An arginine projects from a helix of the target, a MarR family DNA-binding transcriptional regulator from Actinoplanes, into a site where several more arginines surround a patch of nonpolar side chains. The starting design was a 63-residue minibinder that met this site with its first two helices. All structures and outcomes here came from computational prediction, so real binding may differ.

Target sequence: MTTGHHTDQIPEAADAPATLRGITALCRASNLIRRELERVVLSDAELTWSSYDVLQLAISRRPIDTRTVAEISCLTKGAVSICANGLENRGLIRRGRHAEDQRRILLHPTAEGLRLITDVRPRLITEAQRLLRNPPDGVSHDAVALILHITRMQESAA

Starting binder: MKLTEDERTLLNAFEYAMELLEYAEENGEEISEEEKEETKEFVREFFEKYGYEEYERLKKKAE

Structure prediction before any mutation:
């Protein structure tokens, strides 16, 4: 009937190994998803996930500066700068100074940048659905809800 | 009724394209003629693909 059951609350460190396994699995799943999206969709557009994310944020969160991009994307300021340089060299964004604070660098998408993001969007959606599979009712929503919950925790902590 | 990141990207892409065209008409110097034409084409293609209904849905959801 049962394989062993405790009614006691788990001690504060009792699930540390299980928690570490779960976080490790989550991080590896994230890497796998990014790698697969890059391989199947983004590489055709000459984007990495990071440069895609920077470009998307420049559109979805406009007007946005590189510091805020780094915070939201969880990239270092240096990594954002590298992505922005590549995007700008391809004519997908332009950088400009913030009108009220010249130390802030704003990212402005170009028409080509807008087109690239909207062109890859349906393929990204299709591939994302394939990667998550169409599970029994409720399962897909639970996984997405967990991921969004984690994201909201980071936003609150900031 | 909050837009998802993907939905905001789509809405903002269209609205910013319209903003670029308006700015180019007022100033005429910061957007090349090629980019101006690319922006017009983007707007045209956007409406062909998504239609007025999707744009209105996104706008209402953003409110």
């Amino acid at each position: 009937m049962t394989t062993g059951h405790h009614t006691d609350q788990i001690p504060e460190a009792a699930d540390a190994p299980a928690t570490l396994r779960g976080i490790t699995a989550l991080c590896r799943a994230s890497n796998l998803i990014r790698r697969e999206l890059e391989r199947v969709v983004l590489s055709d557009a000459e984007l990495t996930w990071s440069s895609y994310d920077v470009l998307q944020l420049a559109i979805s969160r406009r007007p946005i500066d590189t510091r805020t991009v780094a915070e939201i994307s969880c990239l270092t300021k240096g990594a954002v700068s590298i992505c922005a340089n590549g995007l700008e060299n391809r004519g997908l964004i332009r950088r400009g100074r913030h009108a009220e604070d010249q130390r802030r660098i704003l990212l402005h998408p170009t028409a080509e940048g807008l087109r690239l993001i909207t062109d890859v969007r349906p393929r990204l959606i299709t591939e994302a659905q394939r990667l998550l599979r169409n599970p029994p009712d409720g399962v897909s929503h639970d996984a997405v809800a967990l991921i969004l919950h984690i994201t909201r925790m980071q936003e609150s902590a900031a | 009724m909050k837009l998802t990141e993907d939905e905001r990207t789509l809405l903002n892409a269209f609205e910013y394209a319209m903003e670029l065209l308006e700015y180019a008409e007022e100033n005429g110097e910061e957007i090349s003629e090629e980019e101006k034409e690319e922006t017009k084409e983007f707007v045209r293609e956007f409406f062909e693909k998504y239609g007025y209904e999707e744009y209105e849905r996104l706008k209402k959801k953003a409110e």

Every binder residue named below is numbered 50 or lower, and higher numbers belong to the target.

The first trial changed glutamate 38 to alanine in helix 2 and ranked better. A backbone hydrogen bond to the target's Arg115 gave way to light contact with Ala111 and Arg115, while the binder's Glu35 settled against Thr110. The smaller side chain may have let the helix seat more comfortably. This design became the incumbent.

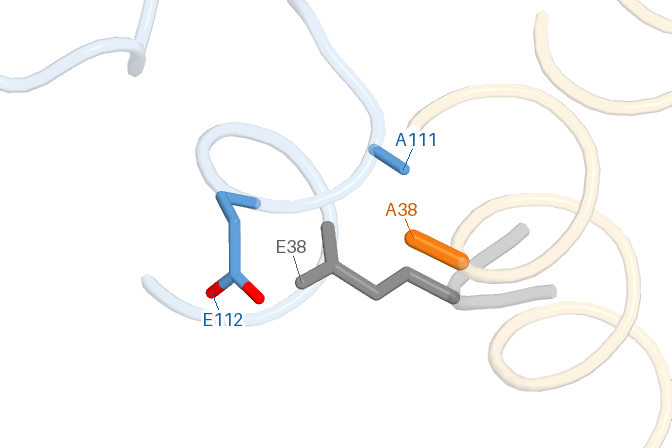
Glutamate 38 to alanine near Ala111 and Glu112, with the old side chain gray, the new one orange and target residues blue. Only one of the repeated predictions is pictured each time, with dashes for its possible hydrogen bonds; some don't hold up in repeat predictions, and the text doesn't count them.

Mutating leucine 10 to phenylalanine in helix 1 was predicted to diminish binding sharply. Leucine had rested against the target's Arg121, but the ring found no lasting partner. Despite new contacts elsewhere, Glu35 lost Thr110 and Ala111, suggesting that the extra bulk shifted the binder.

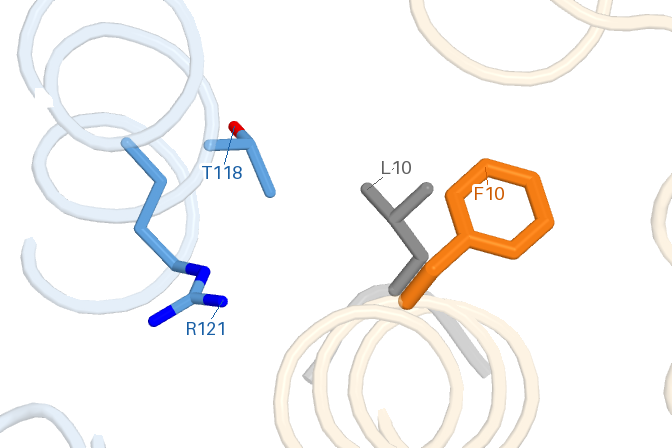
Leucine 10 to phenylalanine beside the target's Thr118 and Arg121.

Trial 3, glutamate 35 to tyrosine in helix 2, ranked far worse. Glutamate had formed a salt bridge with the target's Arg94 and a hydrogen bond to the Ala111 backbone. A neutral ring cannot replace that charge pairing, which may be why the variant could not be placed reliably.

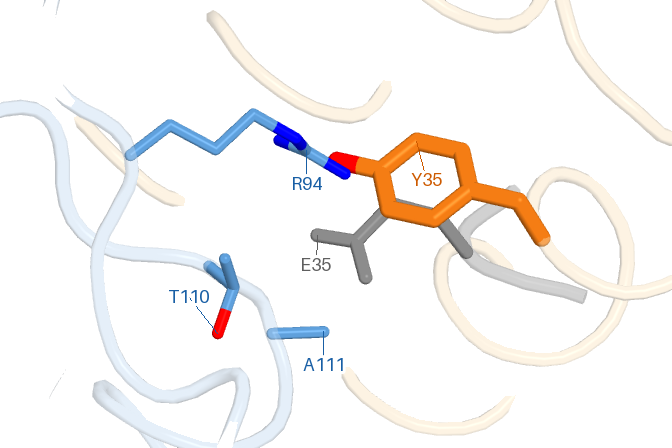
Glutamate 35 to tyrosine, overlaid on the earlier pose, with the target's Arg94, Thr110 and Ala111.

Pairing aspartate 6 to histidine in helix 1 with glutamate 41 to leucine in helix 2 ranked worse. His6 lay against the target's Arg121 and Ile125 but gave up aspartate's salt bridge, and Leu41 lost a glancing contact with Arg115. The binder's Glu5 also lost its bridge to Arg61.

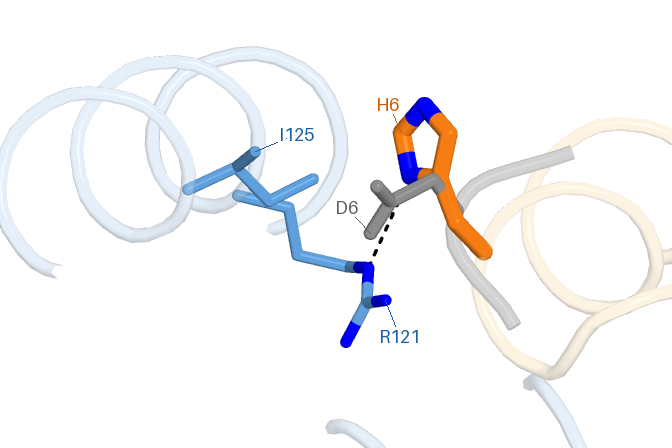
Aspartate 6 to histidine next to the target's Arg121 and Ile125.

On its own, glutamate 41 to leucine was predicted to diminish binding, so histidine need not have caused the previous setback. The light touch on Arg115 disappeared again. An acid near that target arginine may help even without a direct salt bridge.

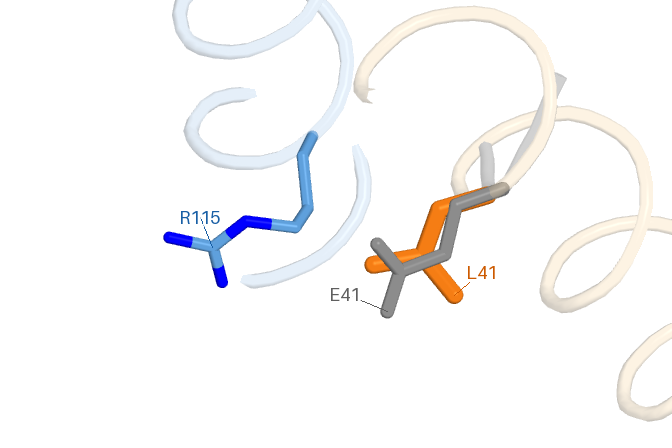
Glutamate 41 to leucine near the target's Arg115.

Trial 6 took glutamate 19 to tryptophan in helix 1 and ranked far worse. The salt bridge to the target's Arg62 vanished, and the indole made no stable contact in return, apparently sacrificing a charge pair for nothing.

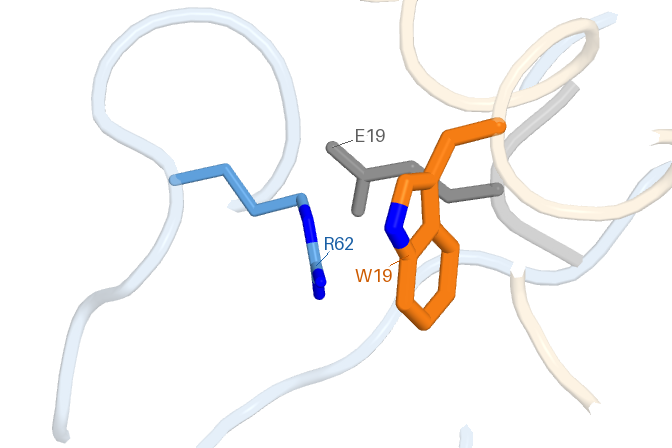
Glutamate 19 to tryptophan with the target's Arg62.

Combining aspartate 6 to histidine with leucine 10 to phenylalanine was predicted to diminish binding greatly. Both original residues had leaned on the target's Arg121, and replacing them together left the binder's position uncertain.

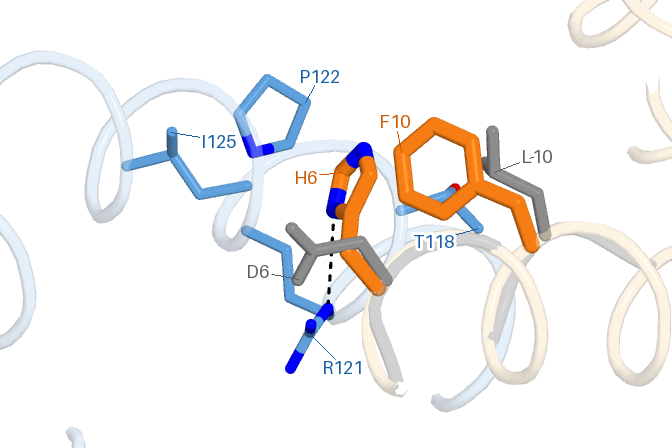
Aspartate 6 to histidine and leucine 10 to phenylalanine among the target's Thr118, Arg121, Pro122 and Ile125.

With glutamate 45 to tryptophan in helix 2, the design ranked worse. The ring did lie against the target's Arg115 and Thr118, but the salt bridge to Arg115 was gone and Glu35 loosened its hold. The added surface seemingly did not repay those losses.

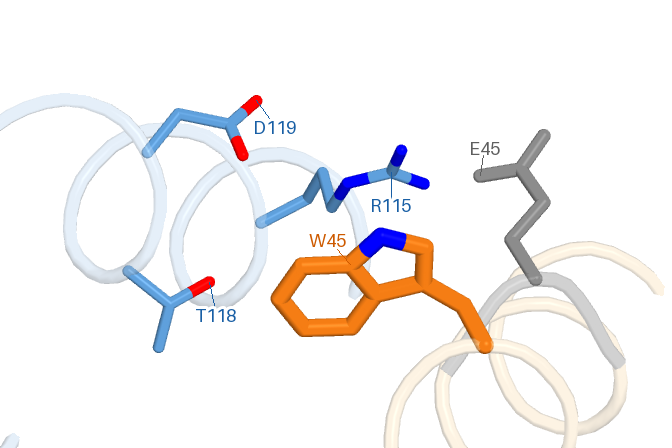
Glutamate 45 to tryptophan beside the target's Arg115, Thr118 and Asp119.

Trial 9 changed aspartate 6 to glutamate, threonine 9 to valine, isoleucine 31 to proline in the loop and glutamate 35 to aspartate, and ranked far worse. No dependable binding arrangement emerged. Valine lacks the hydroxyl that probably let Thr9, in helix 1, hydrogen-bond to the target's Gln56, though any of the mutations could have contributed.

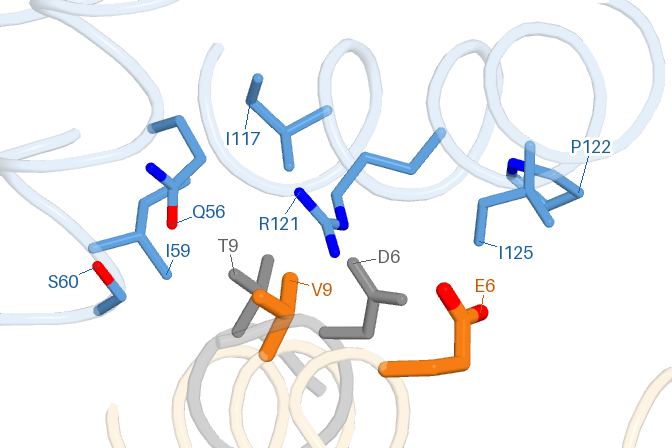
Threonine 9 to valine and aspartate 6 to glutamate, with target residues including Gln56, Ile59 and Arg121.

Next, arginine 8 to serine, threonine 9 to leucine, alanine 17 to valine and threonine 39 to methionine together ranked far worse. Arg8 had rested on the target's Ser60 and Thr9 had bonded to Gln56, while Ala17 and Thr39 only grazed Leu114 and Ala111. The variant's placement was too uncertain to reveal a cause.

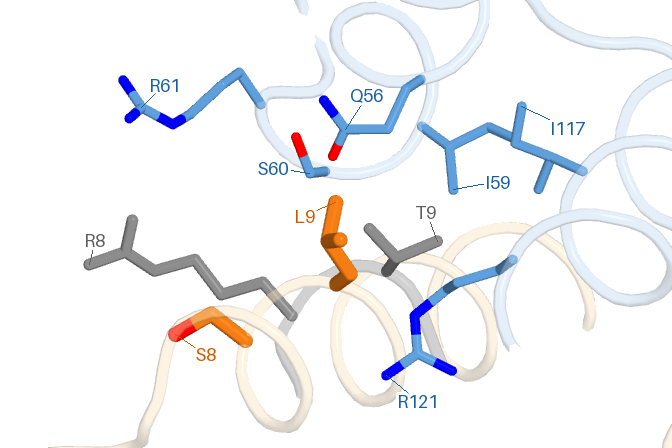
Threonine 9 to leucine and arginine 8 to serine, overlaid on the earlier pose, near the target's Gln56, Ile59 and Ser60.

Changing threonine 9 to methionine and alanine 38 to methionine was predicted to diminish binding severely. Again the binder did not dock convincingly. Long side chains may have crowded the target around Ile59 and Ala111, but their effects could not be separated.

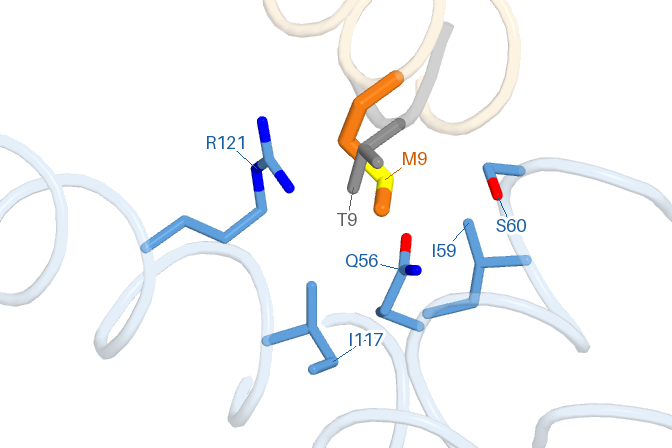
Threonine 9 to methionine near the target's Gln56, Ile59 and Arg121.

Trial 12 combined aspartate 6 to histidine, tyrosine 23 to asparagine, glutamate 25 to aspartate and glutamate 45 to aspartate, and was predicted to boost binding. His6 now hydrogen-bonded to the target's Arg121 and nestled against Pro122 and Ile125, while Asp45 kept the Arg115 salt bridge. In the binder's loop, Asn23 made no lasting contact, Asp25 brushed Arg94, and the unchanged Glu26 gained a bridge to Arg62. These gains apparently outweighed Glu5 losing its bonds to Ser60 and Arg61. No single mutation could take the credit, and all four entered the new incumbent.

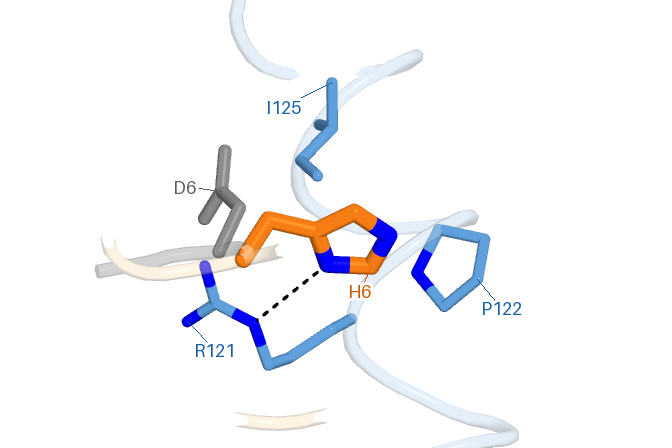
Aspartate 6 to histidine against the target's Arg121, Pro122 and Ile125.

A trial of glutamate 5 to aspartate, glutamate 26 to methionine, threonine 39 to alanine and tyrosine 50 to phenylalanine ranked far worse. Met26 touched the target's Arg94 and His108 but could not bridge to Arg62. The other positions had made only faint contacts, so that lost charge was a plausible but unproven cause.

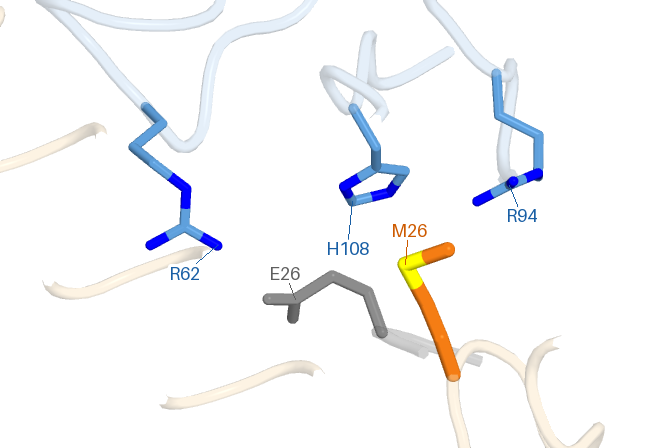
Glutamate 26 to methionine with the target's Arg62, Arg94 and His108.

Switching glutamate 5 to lysine in helix 1 was predicted to diminish binding steeply. Glu5 had only skimmed the target's Gln56, Ser60 and Arg121, so its contacts did not explain why the variant lacked a reliable fit. Repulsion from nearby arginines might.

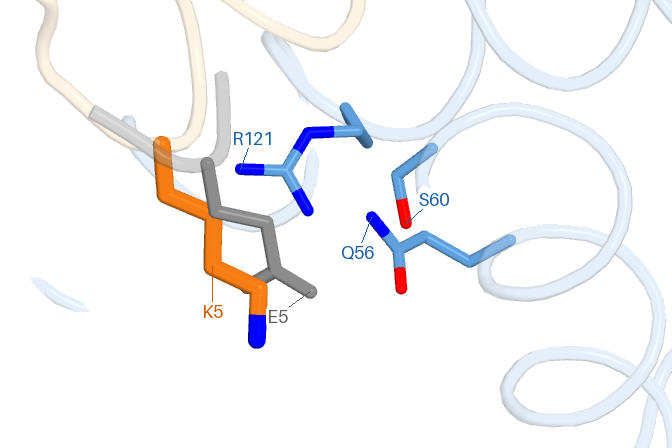
Glutamate 5 to lysine near the target's Gln56, Ser60 and Arg121.

Trial 15, leucine 10 to phenylalanine with phenylalanine 14 to isoleucine, ranked better and became the incumbent. Leu10 had by now been resting on the target's Thr118, and the ring extended that contact to Pro122. Position 14, also in helix 1, had no consistent target partner either way. Since Phe10 had fared badly both alone and with His6, it probably depended on Ile14 making room, on the other trial 12 mutations, or on both.

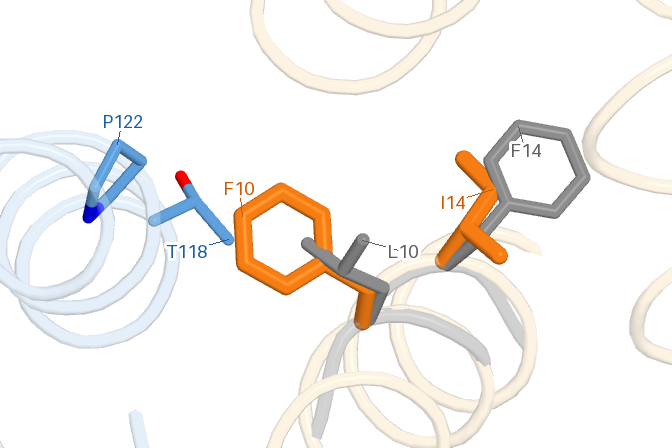
Leucine 10 to phenylalanine and phenylalanine 14 to isoleucine, with the target's Thr118 and Pro122.

Mutating phenylalanine 10 to glutamate, glutamate 26 to phenylalanine, glutamate 41 to glutamine and aspartate 45 to isoleucine ranked worse. Glu10 hardly reached the target's Thr118, the bridges to Arg62 and Arg115 disappeared, and His6 let go of Arg121. New contacts, including Phe26 against Arg94 and His108, apparently fell short of compensating.

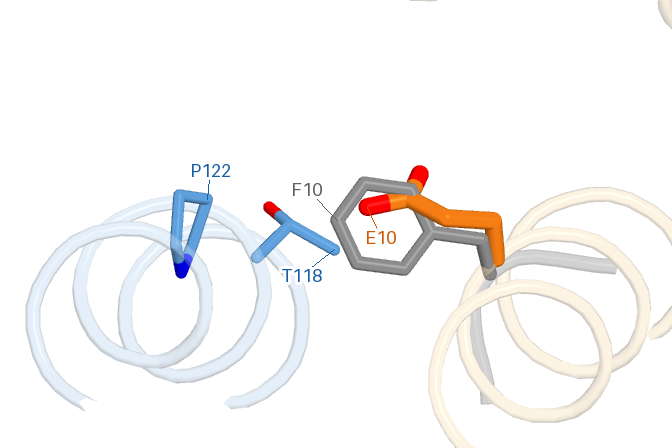
Phenylalanine 10 to glutamate beside the target's Thr118 and Pro122.

The best design was therefore that of trial 15, which ranked far better than the start and had a confidently predicted interface. It carried His6, Phe10, Ile14, Asn23, Asp25, Ala38 and Asp45.

Final binder: MKLTEHERTFLNAIEYAMELLENADENGEEISEEEKEATKEFVRDFFEKYGYEEYERLKKKAE

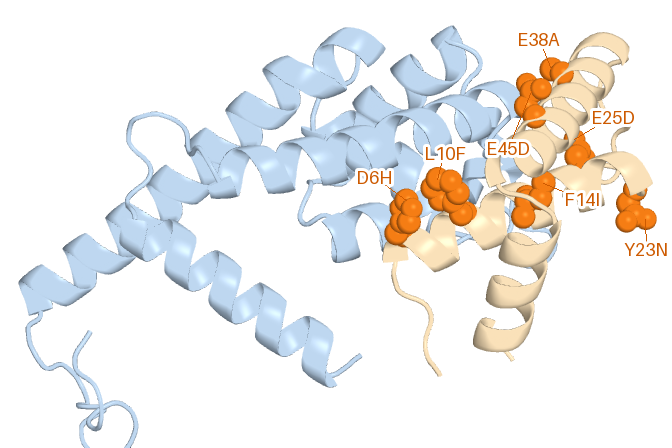
The final complex, with the target pale blue, the binder pale orange and side chains that differ from the start as orange spheres.

Overall, the predictions favored a snug central fit bordered by acids. On binder helix 1, that meant histidine at 6 against the target's Arg121, a small hydroxyl-bearing residue at 9 for Gln56, Arg8 on Ser60, Asn12 bonding to the Ile59 and Ser60 backbone, and Tyr16 against Arg62 and Pro109. Position 10 suited a hydrophobic residue, although Phe10, like His6, ranked better only alongside other mutations. Helix 2 contributed an aromatic Phe42 against Leu114, Arg115 and Thr118, a small residue at 38 and an acid at 45 for Arg115, while the loop's Glu26 paired with Arg62.

The predictions also favored keeping the glutamates at 5, 19, 35 and 41, although only Glu5 made a clear contact in the final complex, with Gln56. They disfavored trading these acids for bulky uncharged residues, a positive charge at 5, and every tested combination that made position 9 nonpolar.